Mutating a nanobody against a bacterial YbhB/YbcL protein

The target is a bacterial Raf kinase inhibitor-like protein of the YbhB/YbcL family, and the binder is a 123-residue nanobody.

Target sequence: MEEASVPSIELASPAFAGGEPIPPRYAKGNENLSPPLEWGMPPARTESFALVCDDPDAPGGTWVHWVIYNIPPDVRSLPEGMPRDAELGDGTRQGKNSWGHLGYDGPSPPSGTHRYYFKLYAVDGMLDLEPGATKKELLEMVEGHLLGRGELMGTYRK

Starting nanobody: QVQLQESGGGLVQAGGSLRLSCAASGRPLSYYAVGWFRQAPGKEREFVTAIRWDGGSTNYADSVKGRFTISRDNAKNTAYLQMNSLKPEDTAVYYCAGDIDVDELEPSDWNYWGQGTQVTVSS

The predicted pose of the binder on its target:
């Protein structure tokens, strides 16, 4: 019997361990910097990465905090405090979060402790997707091209 | 492209049970979250339940909690909907849906759909 599973990529942050609180530095009410991220070896044939950060615990449904794609295949990390530009010098593009902003906006739960998922996707090509895409538009373009995925969850309480 | 096919529908008496299957082809089902939706005559298609791509969490509509169970067997490339304690109001065409991530519960947010299987619950 074969075990059918999607290839996994380790996704981690030097700033917080999986399942632990996200430092206030990365929260929307504070410095609002994207956290540093790093990931392991992608599947063969990876030609780009995409990443989404979202909060499934928001009152109106999943709230998207970050959409970033066309990250080059030789990149294994993102530094703290990524710029908000629609397109970066290496071809990386950023989309709109649920506030309608480009780039990252950090946790801002109205109450309680929320979970924030950073979801990494390894893709078999550069996506023909304009800057400013939504999470939905990004994932529609990833469909059929996904090679592997990774996940890091952190919590935040206001 | 993943292709989804439902089976297991039919006629059952109130209080009875059915198990629906959703078989995937074209791509491994393990790449997708799986959802079940249903549509009764004259009504909008509505969310029933969903399960993460890795089986890590499940979500159920209030109307089916405690009676329906979603599961997946990625080795068999199949997801299941176990329906117990069936009621006449469960009568509908049941659809299997697939998507890379479970984001929203609206039908328009799901990328792939099966053709549906009829479930009829008689009193």
């Amino acid at each position: 019997m074969e075990e059918a599973s999607v290839p996994s990529i380790e996704l981690a942050s030097p700033a917080f361990a999986g399942g632990e609180p996200i430092p206030p530095r990365y929260a929307k009410g504070n410095e609002n910097l994207s956290p540093p991220l790093e990931w392991g070896m992608p599947p063969a044939r990876t030609e780009s990465f995409a990443l989404v950060c979202d909060d499934p615990d928001a009152p109106g449904g999943t709230w998207v905090h970050w959409v970033i794609y066309n990250i080059p295949p030789d990149v294994r990390s993102l530094p703290e405090g990524m710029p908000r530009d629609a397109e970066l010098g290496d071809g990386t593009r950023q989309g709109k979060n649920s506030w309608g902003h480009l780039g990252y906006d950090g946790p801002s739960p109205p109450s309680g402790t929320h979970r924030y998922y950073f979801k990494l996707y390894a893709v078999d090509g550069m996506l023909d997707l304009e800057p400013g895409a939504t999470k939905k538009e990004l994932l529609e373009m990833v469909e059929g091209h996904l090679l592997g995925r990774g996940e890091l969850m952190g919590t935040y309480r206001k | 492209q993943v292709q989804l096919q439902e089976s297991g529908g039919g006629l059952v008496q109130a209080g009875g049970s059915l198990r629906l299957s959703c078989a995937a082809s074209g791509r491994p089902l393990s790449y997708y979250a799986v959802g079940w939706f249903r549509q009764a005559p004259g009504k909008e298609r509505e969310f029933v339940t969903a399960i993460r791509w890795d089986g890590g969490s499940t979500n159920y509509a209030d109307s089916v909690k405690g009676r329906f169970t979603i599961s997946r067997d990625n080795a068999k490339n199949t997801a299941y909907l176990q329906m117990n304690s069936l009621k006449p109001e469960d009568t509908a065409v049941y659809y299997c849906a697939g998507d890379i991530d479970v984001d929203e519960l609206e039908p328009s947010d799901w990328n792939y759909w099966g053709q549906g299987t009829q479930v009829t619950v008689s009193s």

The site on the target spans a helical stretch bearing Lys135, Leu139 and Glu143, strands bearing Lys119, Arg149 and Glu151, and loop residues including Val6, Pro7 and Leu146. Numbering runs sequentially along each chain and follows no antibody scheme.

Every structure and outcome here is a computed prediction, not a laboratory measurement. Each candidate is made from the current lead, initially the starting nanobody, and compared with it.

Does Y31F+R52Q push the predicted affinity up or down?

Result: Down. In the binder's CDR1 loop, Phe31 keeps the tyrosine's contacts with target Val6, Leu146 and Arg149. In CDR2, Gln52 gives up the salt bridge from Arg52 to target Glu151, which seems the likelier cost.

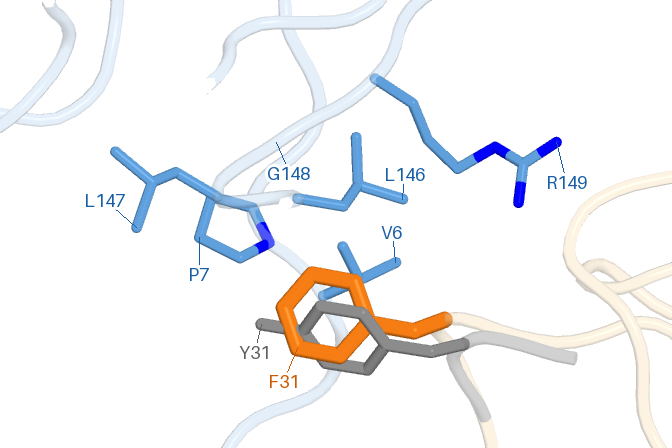
Y31F beside target Val6, Leu146 and Arg149, with the old side chain gray, the new one orange and target residues blue. Here and below, any dashes link polar atoms that lie close in one sampled model; the text follows the consensus of the predictions, so the two can differ.

What is the net effect on modelled binding of Y32M+E104T?

Result: A large net loss. Binder Tyr32 lies against target Glu143 and hydrogen-bonds to it, while Glu104 in CDR3 only grazes target Thr62. Removing the tyrosine is the natural suspect, but the candidate has no reliable bound arrangement to inspect.

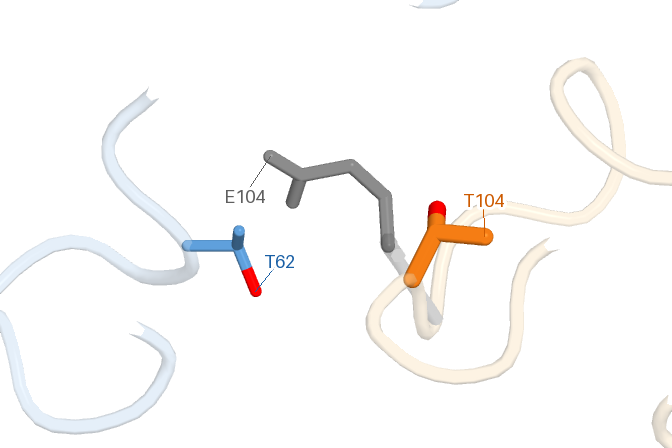
E104T near target Thr62, overlaid on the earlier design's pose.

After R52Y, is the nanobody expected to bind more or less avidly?

Result: Far less avidly, it seems. A neutral tyrosine cannot replace the arginine's salt bridge to target Glu151, which may be why the binder no longer docks convincingly.

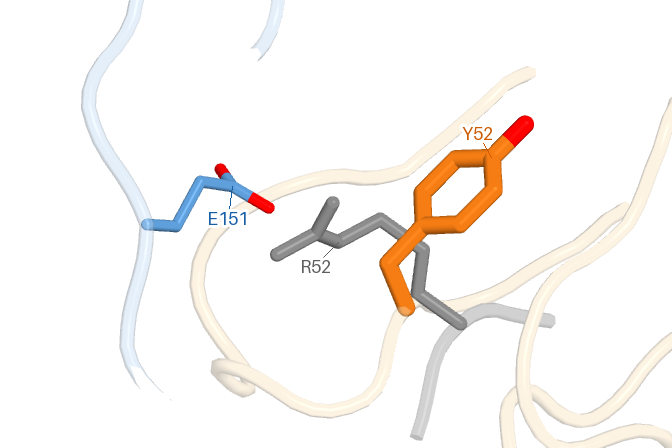
R52Y beside target Glu151.

Should I expect Y32N+D101S to boost binding?

Result: No, expect a steep decline. The mutations remove the ring resting on target Glu143 and the CDR3 carboxylate that pairs with target Lys119 and Lys135. The binder's placement becomes uncertain, and either loss could be responsible.

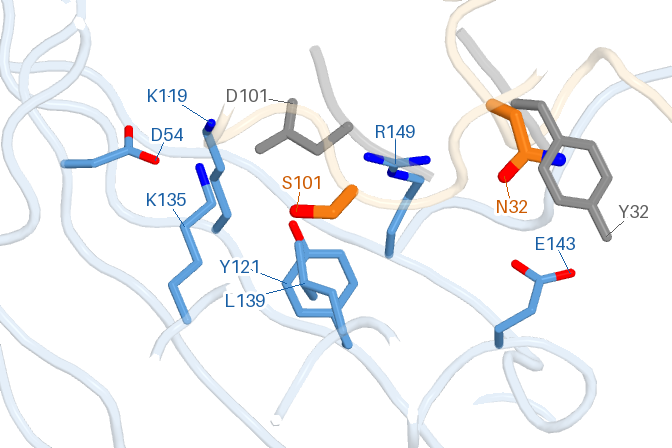
D101S and Y32N overlaid on the earlier design's pose, near target Lys119, Lys135 and Glu143.

If we swap in Y32F+Y112M, does the binder hold on any differently?

Result: Yes, its predicted hold weakens. Binder Tyr32 and Tyr112, the latter in CDR3, both hydrogen-bond to target Glu143. Their replacements still touch the glutamate but cannot donate those bonds, suggesting that at least one hydroxyl matters. Binder Tyr31 also loses its backbone hydrogen bond to target Arg149.

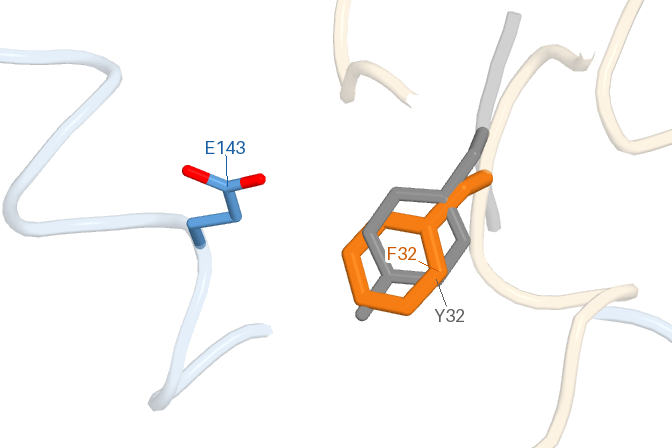
Y32F beside target Glu143.

Which way does Y31N+R52K move the computed affinity?

Result: Down. Binder Lys52 preserves the salt bridge to target Glu151. Binder Asn31 keeps the backbone bond to target Arg149 but no longer covers Val6 and Leu146. Losing that nonpolar contact is a plausible cause, though the lysine may contribute.

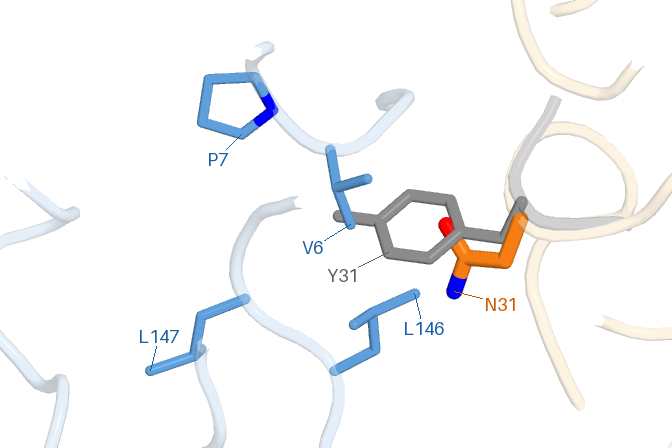
Y31N beside target Val6, Pro7 and Leu146.

What is the net effect of Y31F alone?

Result: Essentially none on predicted binding. Phenylalanine sits against target Val6 and Leu146 as tyrosine does, so the hydroxyl looks dispensable. This also points to R52Q as the harmful half of the first candidate. The current lead keeps Tyr31.

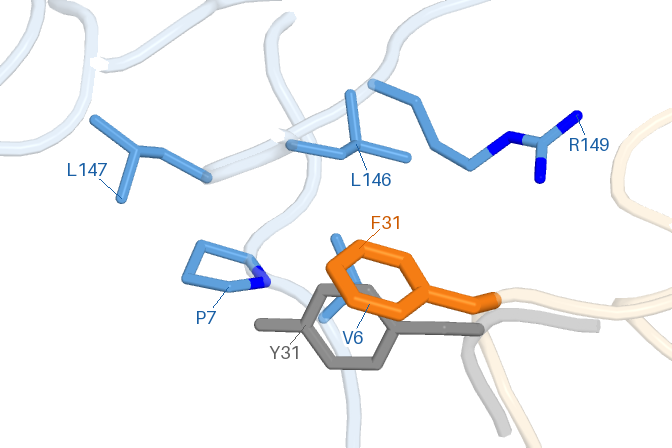
Y31F among target Val6, Leu146 and Arg149.

With Y31Q, does the modelled nanobody bind more or less avidly?

Result: Less avidly. Glutamine retains contact with target Leu146 and the backbone bond to Arg149, but lets go of Val6. A polar amide probably suits this greasy patch less well than a ring does.

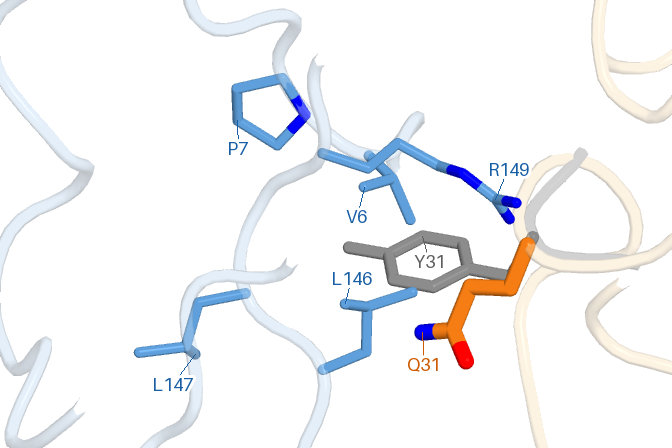
Y31Q among target Val6, Leu146 and Arg149.

Is Y31I+V102P likely to boost binding?

Result: Yes, a boost is predicted, and this candidate becomes the current lead. Binder Ile31 keeps the contacts with target Val6, Leu146 and Arg149, so they need no aromatic ring. Neither valine nor proline at CDR3 position 102 touches the target consistently, although proline might stiffen the loop. Binder Arg27 also trades its contacts with target Gly144 for a salt bridge to Glu143. Neither mutation can be credited alone.

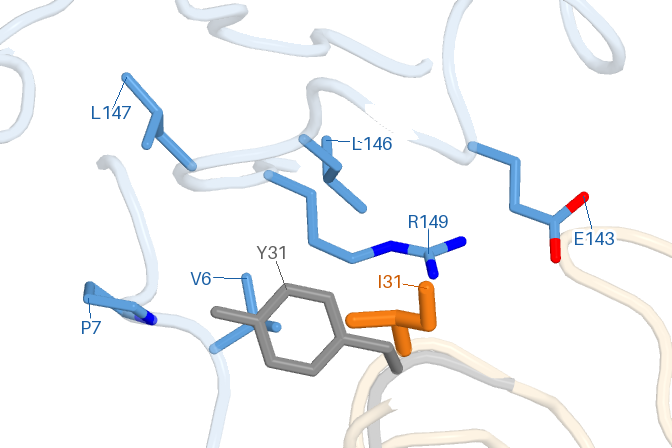
Y31I with target Val6, Glu143, Leu146 and Arg149.

Does swapping in I100R change the binder's hold on the target?

Result: Yes, the modelled hold is far weaker. Ile100 in the binder's CDR3 leans on target Glu143 and bonds through its backbone to Arg149. Arginine gains a salt bridge to that glutamate, but the binder shifts and the backbone bond disappears. The new charge pair apparently cannot make up for the disturbed fit.

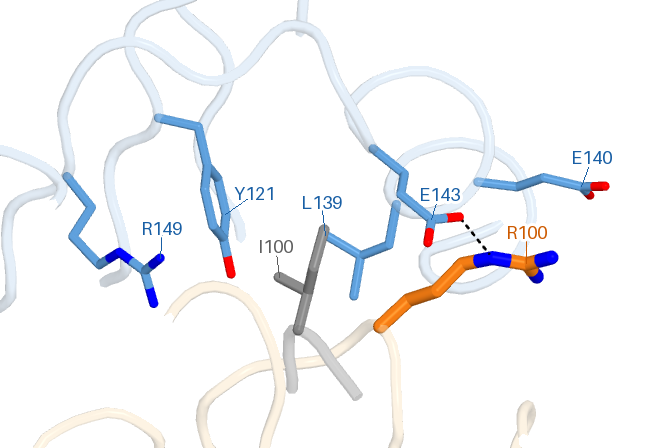
I100R among target Leu139, Glu140, Glu143 and Arg149.

Would I31N+E106Q send the predicted affinity up or down?

Result: Sharply down. Binder Asn31 loses target Val6 and Leu146 and only brushes Arg149. The binder moves, and neither position 31 nor 100 keeps its backbone bond to that arginine. In CDR3, Gln106 reaches target Gly61, whereas the glutamate it replaces has no lasting contact.

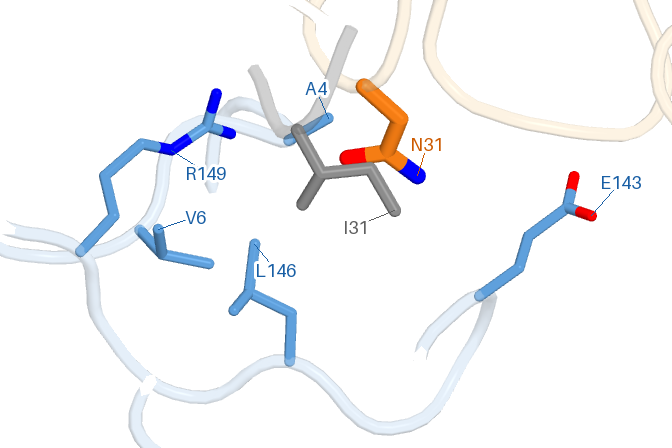
I31N with target Ala4, Val6, Leu146 and Arg149.

On balance, what does W53L do to binding?

Result: A net loss is predicted. Leucine at this CDR2 position still meets target Arg149, but the binder shifts, its Arg52 loses the salt bridge to target Glu151, and its own Asp54 approaches that like-charged glutamate. The broad tryptophan ring may help keep the loop in place.

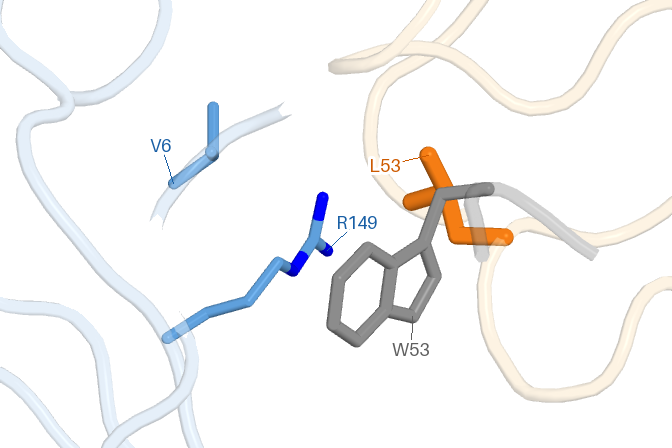
W53L near target Val6 and Arg149.

After Y32F+I100P, is computed binding more or less avid?

Result: Far less avid, with no dependable docking position. Binder Phe32 lacks the hydroxyl that bonds to target Glu143. Proline at binder position 100 constrains the backbone and removes its amide hydrogen, which could upset the bond to target Arg149. The two effects cannot be separated here.

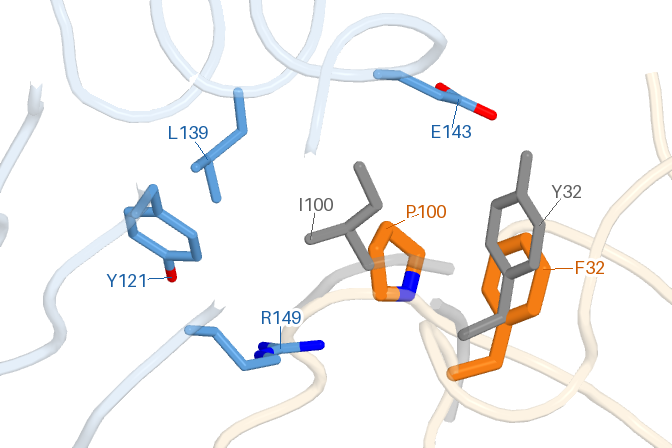
I100P and Y32F near target Leu139, Glu143 and Arg149.

Should I expect a boost from I31N alone?

Result: No, expect a large decline in binding. Contact from position 31 to target Val6 and Leu146 again vanishes, the binder shifts, and its backbone bonds to target Arg149 break. The asparagine is thus damaging without E106Q, probably because this patch needs a hydrophobic partner.

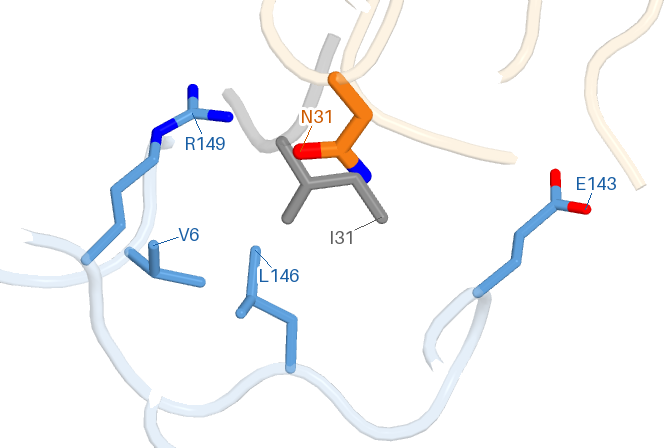
I31N beside target Val6, Leu146 and Arg149.

If we introduce I31V+D101W, does the binder grip any differently?

Result: Yes, its predicted grip is far poorer, and no trustworthy complex emerges. Valine only trims binder Ile31, whereas tryptophan puts a bulky neutral ring where binder Asp101 pairs with target Lys119 and Lys135. That makes D101W the likelier cause, though it is not tested alone.

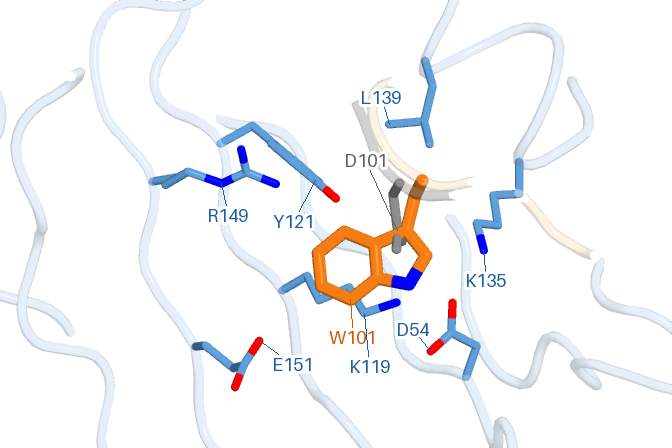
D101W among target Asp54, Lys119, Tyr121 and Lys135.

Does S30W push the expected affinity up or down?

Result: Up, and this candidate becomes the current lead. Ser30 in the binder's CDR1 touches target Ser5 and hydrogen-bonds to the backbone of Val6. Tryptophan instead spreads across target Pro7, Leu146, Leu147, Gly148 and Arg149, and the binder resettles with its Trp53 reaching target Val6. Burying more nonpolar surface probably outweighs the lost hydrogen bond.

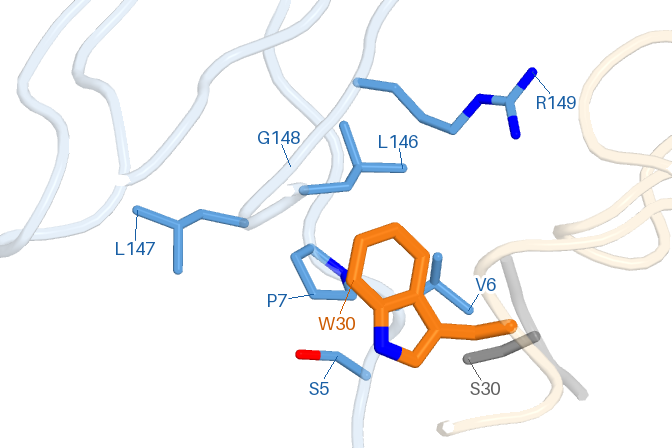
S30W with target Ser5 to Pro7 and Leu146 to Arg149.

What is the net effect of giving the current lead D101Q?

Result: A large loss in predicted binding. Glutamine still touches target Lys119, hydrogen-bonds to Arg149 and removes a like-charge encounter with target Asp54. However, it cannot form the aspartate's salt bridges to target Lys119 and Lys135. Binder Asp103 picks up the latter lysine without rescuing the candidate, suggesting that the charge is needed at position 101 itself.

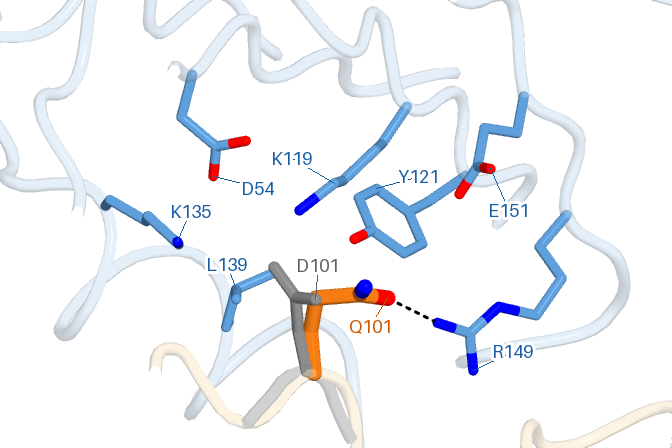
D101Q among target Asp54, Lys119, Lys135 and Arg149.

The best design overall carries S30W+Y31I+V102P. Its interface is modelled with confidence, and it is predicted to bind far better than the starting nanobody.

Final sequence: QVQLQESGGGLVQAGGSLRLSCAASGRPLWIYAVGWFRQAPGKEREFVTAIRWDGGSTNYADSVKGRFTISRDNAKNTAYLQMNSLKPEDTAVYYCAGDIDPDELEPSDWNYWGQGTQVTVSS

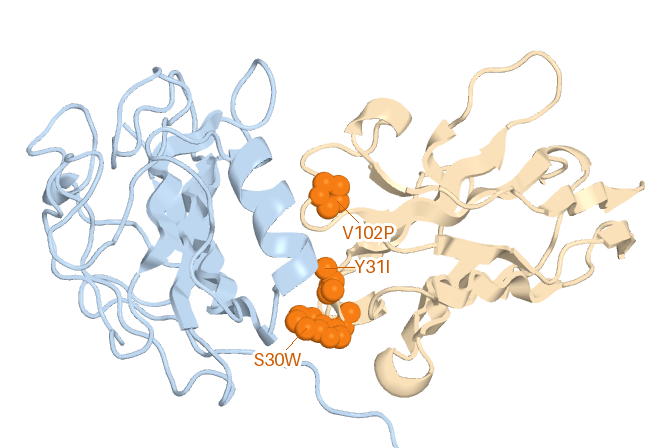
The final complex, with the target pale blue, the binder pale orange and side chains that differ from the start as orange spheres.

For this target, the predictions favor hydrophobic CDR1 side chains over the patch around target Pro7 and Leu146: tryptophan at binder position 30, and isoleucine or an aromatic residue at 31. Binder Pro102 is carried along, with its own contribution unresolved.

Around that patch, they favor matched polar partners: binder Asp101 for target Lys119 and Lys135, a positive side chain such as binder Arg52 for target Glu151, and binder Tyr32 and Tyr112 for target Glu143. At target Arg149, they favor the broad ring of binder Trp53 and backbone hydrogen bonds from binder Ile31 and Ile100.

On the binder, the predictions argue against polar amides at 31, neutral replacements at 52 or 101, leucine at 53, arginine at 100, and removing the hydroxyls at 32 and 112 together.